The surface covered by this binder runs along a helix of a LysR family transcriptional regulator from Bacillaceae, through a short loop and onto the neighbouring strands. It mixes hydrophobic patches with polar and charged side chains. The binder is a nanobody of 119 residues. All structures and binding outcomes described here come from computation, not from measurement.

Target sequence: MNFDQMEHIVTVANEKSITKAADKLYISTSGLSQSITQLEMELGIKIFNRSKKNITPTFEGEIVISTASTILKNINEMNNKLSYYKNDNELHLKIYIAPTFFYPLQEFMVKFHLEKKKSNF

Starting nanobody: QVQLAETGGGLVQPGGARTLSCAASESILVMDELGWYRQAPGKPRELVAEIKRDGTLEYGDSLKGRFTISRDNAANTVNLQMNNLAPEDTALYYCNAEYGTLAEDLEYWGQGTQVTVSS

Modelled complex:
């Protein structure tokens, strides 16, 4: 499970609509659906009940979504704390927050930060 | 993405029994429907048996009582027990899985395993 997949399932759960969630994430509905399908296959569970009118979490899906929401919250809190101590790097922290949700790998985040700034990060 | 592999086919005597097994490359627990279909030469493909994720079963009209579908979650397989086989049961047997995404329904098929009942 990666950070993009975490953001995808949390956004679908919040919007209760794949179309609205895809719009909010700036991706296609097919792309969002494929991302969630890959995660469901990886975990061996259904995350959402499919209905023509409603999207609701499964029992197992609520566990995954709740966990994903907590992880994303903790990452955001980490970035907020770093901004508090590094006000001259406010632009760098905003780049970190924005790309984090669309650049899923921790390795990418570390590489991107190190290559762009040559800072103490 | 899901690959299905059937085993257990072959030659069998009339009145005999045989178990077909379908191994899946992804968890069978996420599939909305799992089933067995068959096609005899010159005939359309027909339902043999299916099992839904909630355990609901369906059988082809002429096959109930002789054929039993089951799933083995630990082995990640879907099995078909066939009893009292007759020459008219000679066919290529296919494993099938259906998975509903949030956008569309996906369908997966195995290559099939031949069951031949001697006359």

Residues are numbered sequentially along each chain, not by an antibody scheme. Of the nanobody's three binding loops, CDR1 lies over target Met41, Gly44, Ile45 and Lys46, and CDR2 reaches the same lysine. CDR3 spans the target helix from Ser33 to Met41 and extends to target Ile18, Lys46, Phe48, Arg50 and Ile55. Every edit is in the binder, and each variant is built on and compared with the current lead, the best design so far.

## Variant 1: Met31 to Phe

Changing Met31 to Phe in CDR1 is computed to be favorable. The methionine only grazes target Met41, and the phenylalanine has no lasting contact with the target, so the contacts do not explain the gain. Phe31 is carried forward.

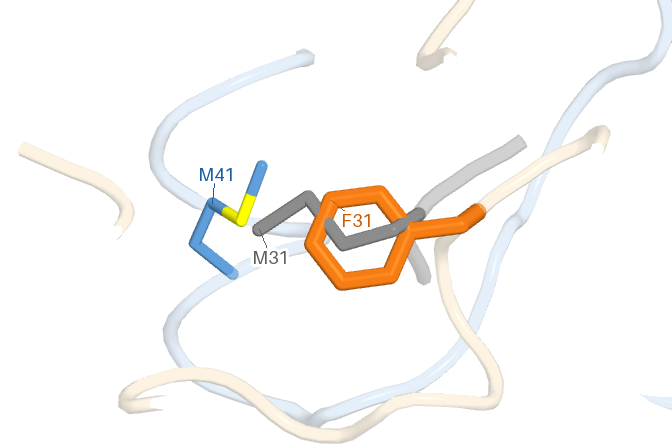
Met31 to Phe near target Met41, with the old side chain in gray, the new one in orange and the target's residues in blue. Only one of the repeated predictions is pictured each time, with dashes for its possible hydrogen bonds; only those that persist from model to model count as bonds in the text.

## Variant 2: Tyr99 to Phe

With Tyr99 to Phe in CDR3, the nanobody is predicted to bind worse. Both rings rest against target Thr37, Met41 and Lys46, but only tyrosine has the hydroxyl to hydrogen-bond with target Glu40. Phenylalanine simply lies against that glutamate, and the missing bond probably accounts for the loss. Tyr99 stays.

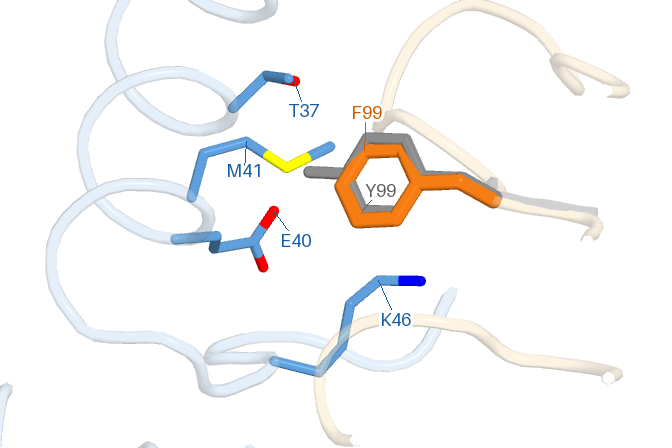
Tyr99 to Phe, with target Thr37, Glu40, Met41 and Lys46.

## Variant 3: Val30 to Asp and Tyr99 to His

Pairing Val30 to Asp with Tyr99 to His is expected to hurt greatly. In the current lead, Val30 of CDR1 covers target Met41, Gly44 and Ile45, a nonpolar patch that should suit a carboxylate poorly. Histidine may also be too short to replace the tyrosine's bond to target Glu40. The variant cannot be placed reliably on the target, however, and the two effects cannot be separated. Neither edit is kept.

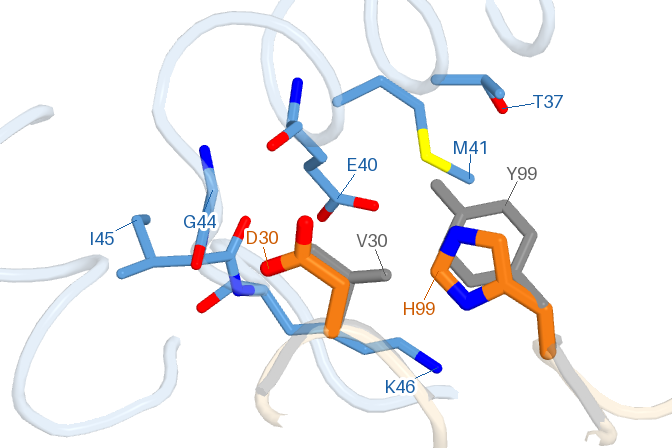
Val30 to Asp and Tyr99 to His, laid onto the earlier design's pose, with target Thr37, Glu40, Met41, Gly44, Ile45 and Lys46.

## Variant 4: Thr101 to Ile

The CDR3 edit Thr101 to Ile underperforms in silico by a wide margin. Threonine hydrogen-bonds to target Ser33, and its backbone bonds to target Arg50. Isoleucine is also branched, but it is larger and has no hydroxyl, and no dependable binding pose emerges. Nonpolar bulk may fit this polar spot badly, and the edit is dropped.

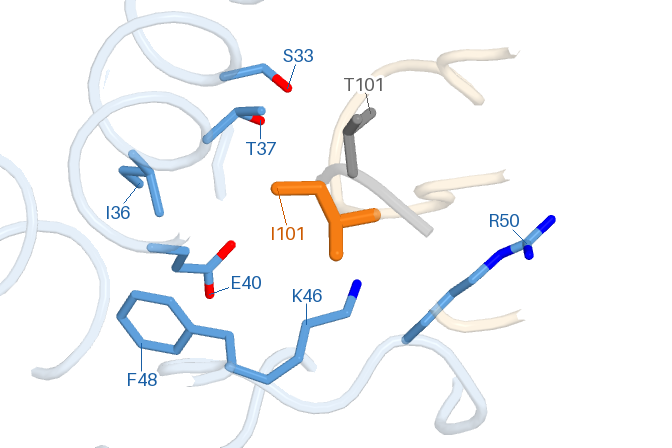
Thr101 to Ile, with nearby target residues including Ser33, Thr37 and Arg50.

## Variant 5: Leu57 to Thr and Ala103 to Val

The variant combining Leu57 to Thr and Ala103 to Val outperforms the current lead in silico. Position 57, in CDR2, has no stable target contact with either side chain. In CDR3, the backbone hydrogen bond from Ala103 to target Ser33 gives way to valine packing against that serine.

Nearby bonds shift too: binder Thr101 loses its bond to target Ser33, while the backbones of binder Leu102 and Glu104 gain bonds to target Arg50. The loop may be better seated, but neither edit is tested alone, so the credit belongs to the pair. Both are carried forward.

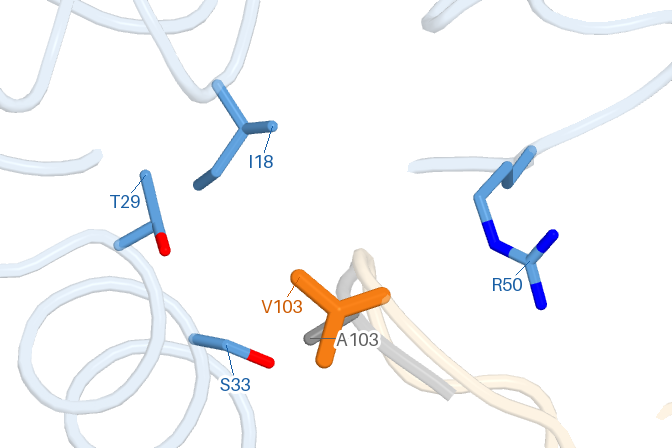
Ala103 to Val, with target Ile18, Thr29, Ser33 and Arg50.

## Variant 6: Gly100 to Tyr

Gly100 to Tyr, in CDR3, is expected to help. The backbone hydrogen bond to target Lys46 persists, and binder Val103 now also touches target Thr29. The new ring has no steady contact of its own, so the benefit may be indirect, perhaps because replacing a flexible glycine steadies the loop. Tyr100 joins the current lead.

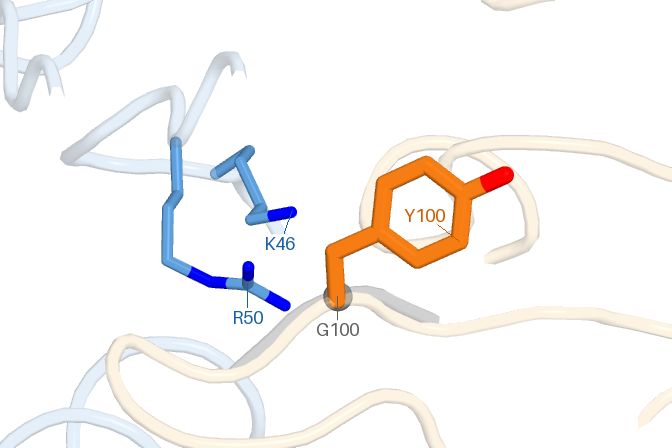
Gly100 to Tyr, with target Lys46 and Arg50.

## Variant 7: Tyr99 to Trp and Thr101 to Ile

Together, Tyr99 to Trp and Thr101 to Ile are computed to be highly unfavorable. In the current lead, Tyr99 hydrogen-bonds to both target Thr37 and Glu40, and the backbone of Thr101 bonds to target Arg50. The variant has no trustworthy pose. Because Ile101 alone does similar damage in variant 4, this result says little about tryptophan. Both edits are discarded.

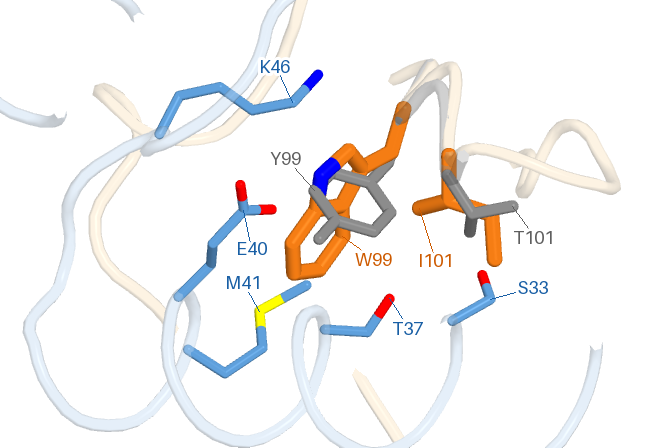
Tyr99 to Trp and Thr101 to Ile, laid onto the earlier design's pose, with target Ser33, Thr37, Glu40, Met41 and Lys46.

## Variant 8: Val103 to Ile

Val103 to Ile leaves predicted binding about the same. Valine touches target Thr29 and Ser33, whereas the longer isoleucine meets target Ile18, Ser30 and Ser33. The extra carbon seems to exchange contacts without a net benefit, and the current lead keeps Val103.

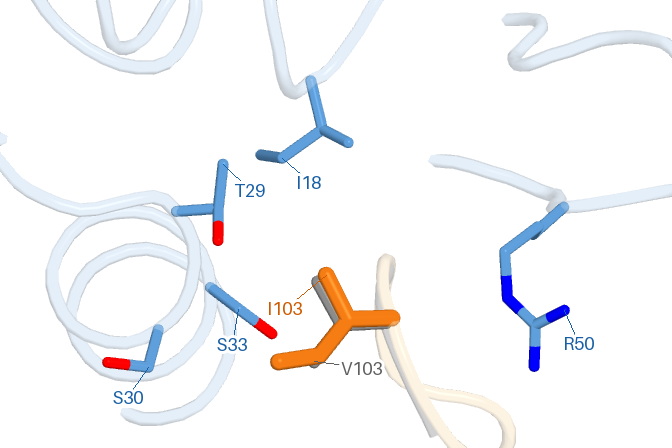
Val103 to Ile, with target Ile18, Thr29, Ser30, Ser33 and Arg50.

## Variant 9: Leu102 to Ile

After Leu102 to Ile in CDR3, the design is predicted to bind worse. Leucine nestles into a hydrophobic cluster of target Ile18, Ile36, Phe48 and Ile55. Isoleucine, which branches closer to the backbone, loses target Ile55 and picks up Leu32 and Ser33 on the target helix. Since the two side chains are isomers, shape is the likely difference. Leu102 is retained.

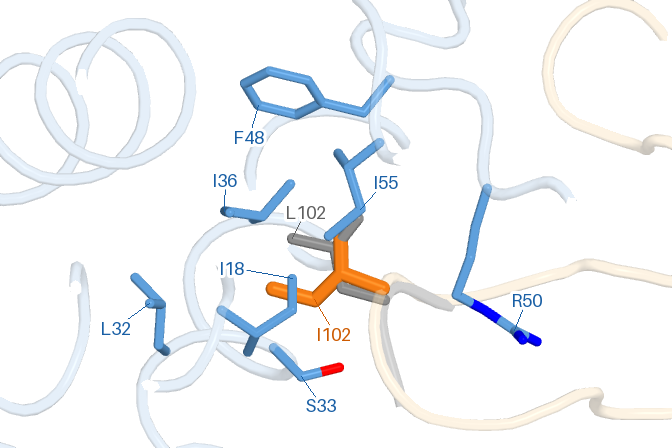
Leu102 to Ile, with target Ile18, Leu32, Ser33, Ile36, Phe48, Arg50 and Ile55.

## Variant 10: Arg53 to Lys

In CDR2, Arg53 to Lys underperforms in silico. Either side chain lies against target Lys46, although the variant loses the contact between binder Val103 and target Thr29. The charge is unchanged, so arginine's longer reach or flat guanidinium group may matter, but the local contacts do not settle this. Arg53 remains.

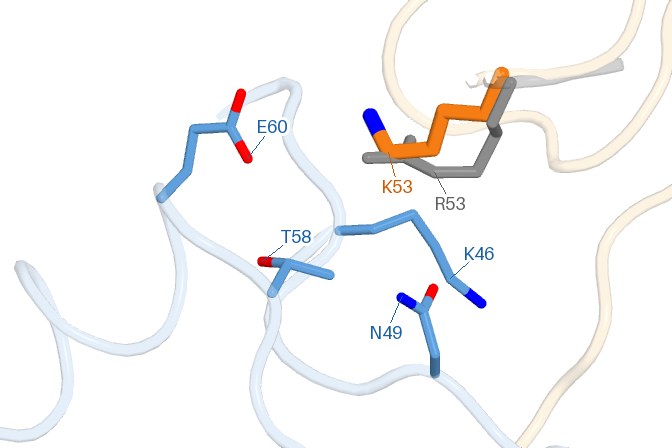
Arg53 to Lys, with target Lys46, Asn49, Thr58 and Glu60.

## Variant 11: Val30 to Ile

Val30 to Ile is computed to be roughly neutral. Both residues cover target Met41, Gly44 and Ile45. This patch appears to accept a slightly larger aliphatic side chain without rewarding it, and Val30 stays.

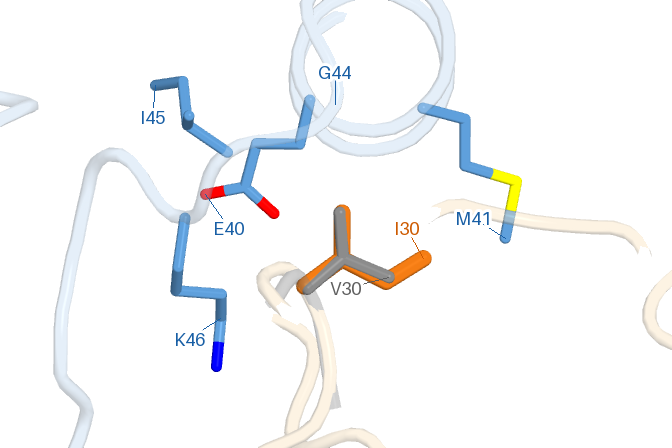
Val30 to Ile, with target Glu40, Met41, Gly44, Ile45 and Lys46.

## Variant 12: Thr101 to Glu

A nanobody carrying Thr101 to Glu is predicted to bind far worse. The current lead bonds to target Arg50 through the backbone at this position, while the variant finds no well-defined placement. Glutamate is polar, so polarity alone is not enough, and its length or charge may disturb the loop. The edit is set aside.

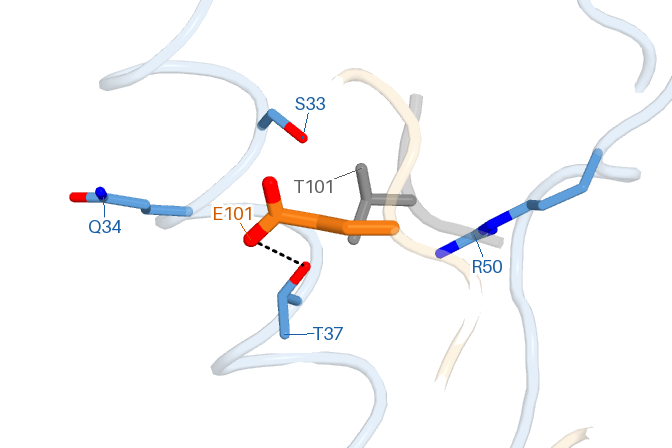
Thr101 to Glu, with target Ser33, Gln34, Thr37 and Arg50.

## Variant 13: Glu26 to Trp

Glu26 to Trp, in CDR1, is expected to make little difference. Glutamate and tryptophan both lean on target Met41, and the large ring finds no further partner. When such different side chains fare alike, the position is probably permissive. The current lead keeps Glu26.

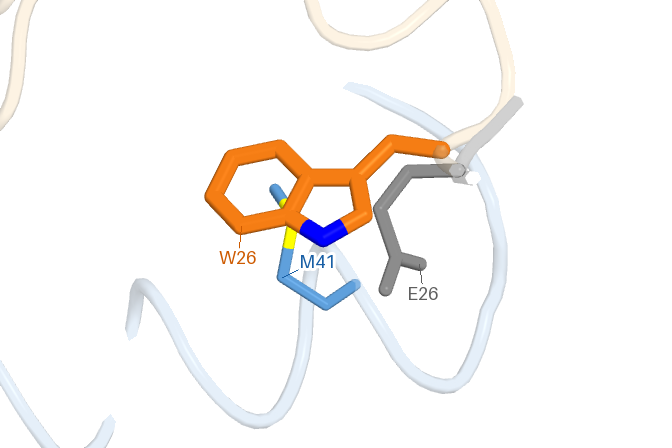
Glu26 to Trp, with target Met41.

## Variant 14: Leu29 to Phe and Thr101 to Asp

The combination of Leu29 to Phe and Thr101 to Asp is computed to be unfavorable. Position 29, in CDR1, only brushes target Gly44 and Lys46 in either form. Asp101 preserves the backbone bond to target Arg50 and adds a hydrogen bond to target Ser33, so the contacts do not explain the loss, and either edit could be responsible. Neither is kept.

Aspartate does allow a defined pose where glutamate does not, which suggests that length matters more than charge in variant 12.

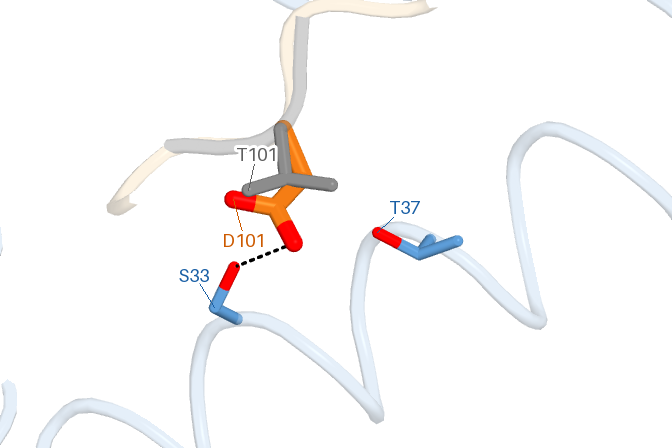
Thr101 to Asp, with target Ser33 and Thr37.

## Variant 15: Tyr99 to Val

Tyr99 to Val is expected to hurt. Valine gives up the hydrogen bonds to target Thr37 and Glu40 and scarcely reaches target Thr37, Met41 and Lys46, where the ring sits snugly. A new contact between binder Val2 and target Met41 apparently cannot compensate. As in variant 2, the result points to the value of a hydroxyl held out on a ring, and Tyr99 stays.

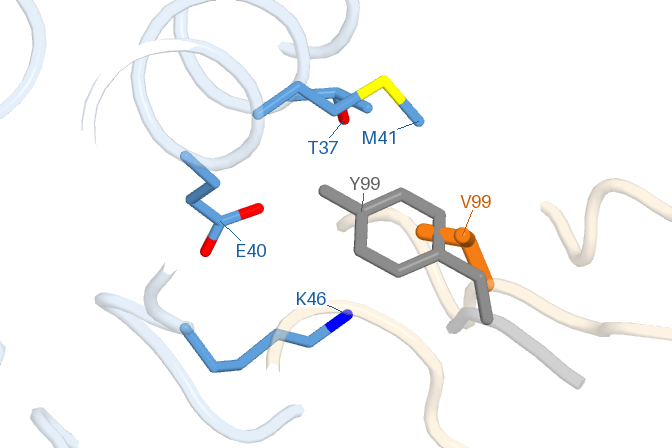
Tyr99 to Val, with target Thr37, Glu40, Met41 and Lys46.

## Variant 16: Asp105 to Tyr

Asp105 to Tyr, in CDR3, severely underperforms in silico. Aspartate forms a salt bridge with target Arg50, while the uncharged tyrosine makes no sustained contact with the target. Losing the charge pair is the simplest explanation. Asp105 is retained.

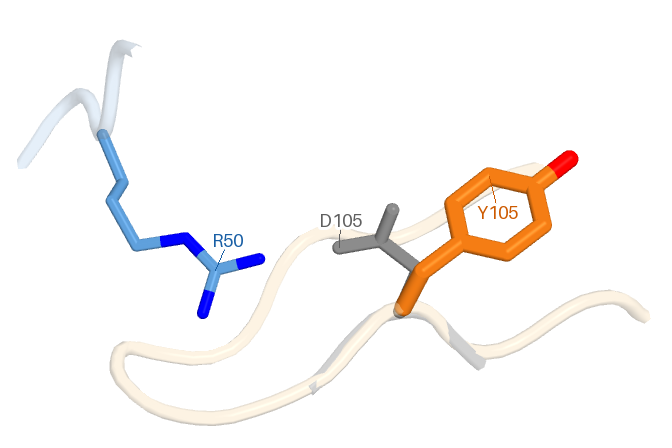
Asp105 to Tyr, with target Arg50.

## Variant 17: Thr101 to Tyr

With Thr101 to Tyr, the design is predicted to bind much worse. The modelled complex is too uncertain to show whether the backbone bond to target Arg50 survives. Isoleucine, glutamate and tyrosine differ in chemistry but are all larger than threonine, which suggests that room beside the target helix is limited. Thr101 stays.

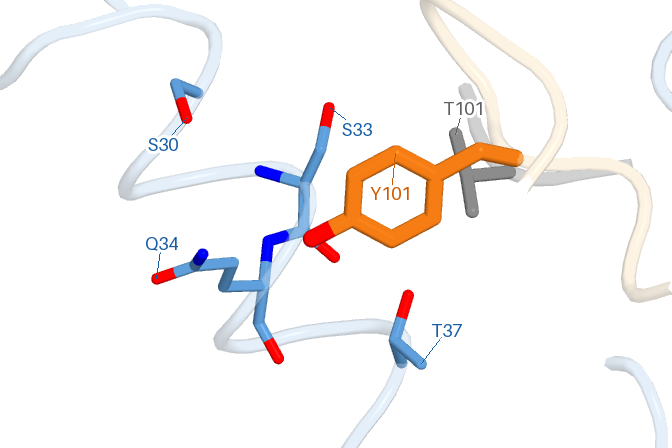
Thr101 to Tyr, with target Ser30, Ser33, Gln34 and Thr37.

## Variant 18: Arg53 to Glu and Leu102 to Met

Arg53 to Glu together with Leu102 to Met is computed to be strongly unfavorable. Glu53 loses contact with target Lys46 despite their opposite charges. Met102 keeps the leucine's hydrophobic partners and also touches target Arg50.

Elsewhere, binder Ser27 loses its packing and hydrogen bond with target Gly44, and binder Val30 leaves target Ile45. Binder Tyr99 and the backbone of binder Tyr100 gain bonds to target Arg50, and binder Val2 meets target Met41. The nanobody may have shifted at the expense of CDR1, but neither edit can be singled out, and neither is kept.

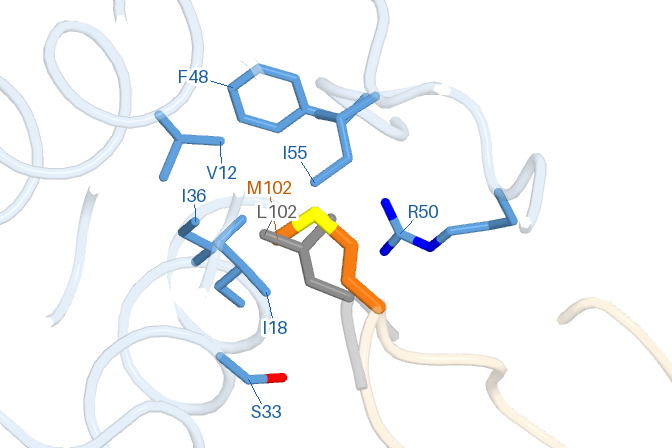
Leu102 to Met, with target Val12, Ile18, Ser33, Ile36, Phe48, Arg50 and Ile55.

## The final design

The best design overall is variant 6, which carries Met31 to Phe, Leu57 to Thr, Gly100 to Tyr and Ala103 to Val. It is predicted to bind far better than the starting nanobody, and its interface is modelled with confidence.

Final sequence: QVQLAETGGGLVQPGGARTLSCAASESILVFDELGWYRQAPGKPRELVAEIKRDGTTEYGDSLKGRFTISRDNAANTVNLQMNNLAPEDTALYYCNAEYYTLVEDLEYWGQGTQVTVSS

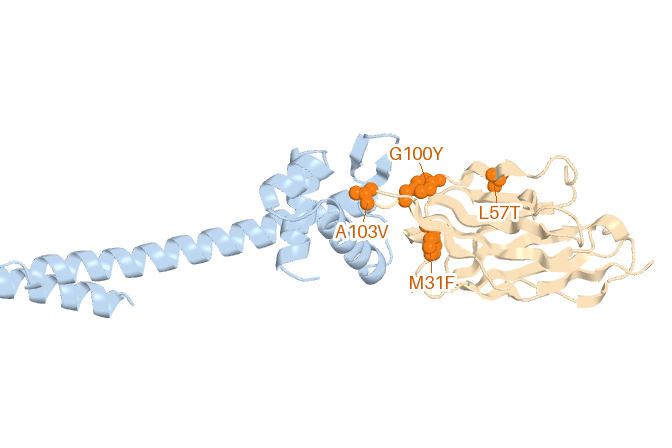
The whole final complex, with the target in pale blue, the binder in pale orange and the side chains that differ from the start as orange spheres.

## What this target wants from a binder

The predictions favor an interface carried mainly by CDR3. Binder position 99 prefers tyrosine, which packs against the target helix and bonds to its Thr37 and Glu40. Position 101 prefers the small, polar threonine, position 102 a leucine in the cluster of target Ile18, Ile36, Phe48 and Ile55, and position 105 an aspartate paired with target Arg50. Tyrosine is favored over glycine at 100, and valine or isoleucine serves at 103.

In the other loops, the predictions favor valine or isoleucine at binder position 30, phenylalanine over methionine at 31, and arginine at 53, while position 26 appears tolerant. Binder Ser27 bonds to the backbone of target Gly44 and binder Asp32 forms a salt bridge with target Lys46, though no variant tests either.

The predictions argue against larger side chains at binder position 101, and against giving up the charge at 105 or the hydroxyl-bearing ring at 99. Even conservative edits, such as Leu102 to Ile and Arg53 to Lys, are expected to hurt.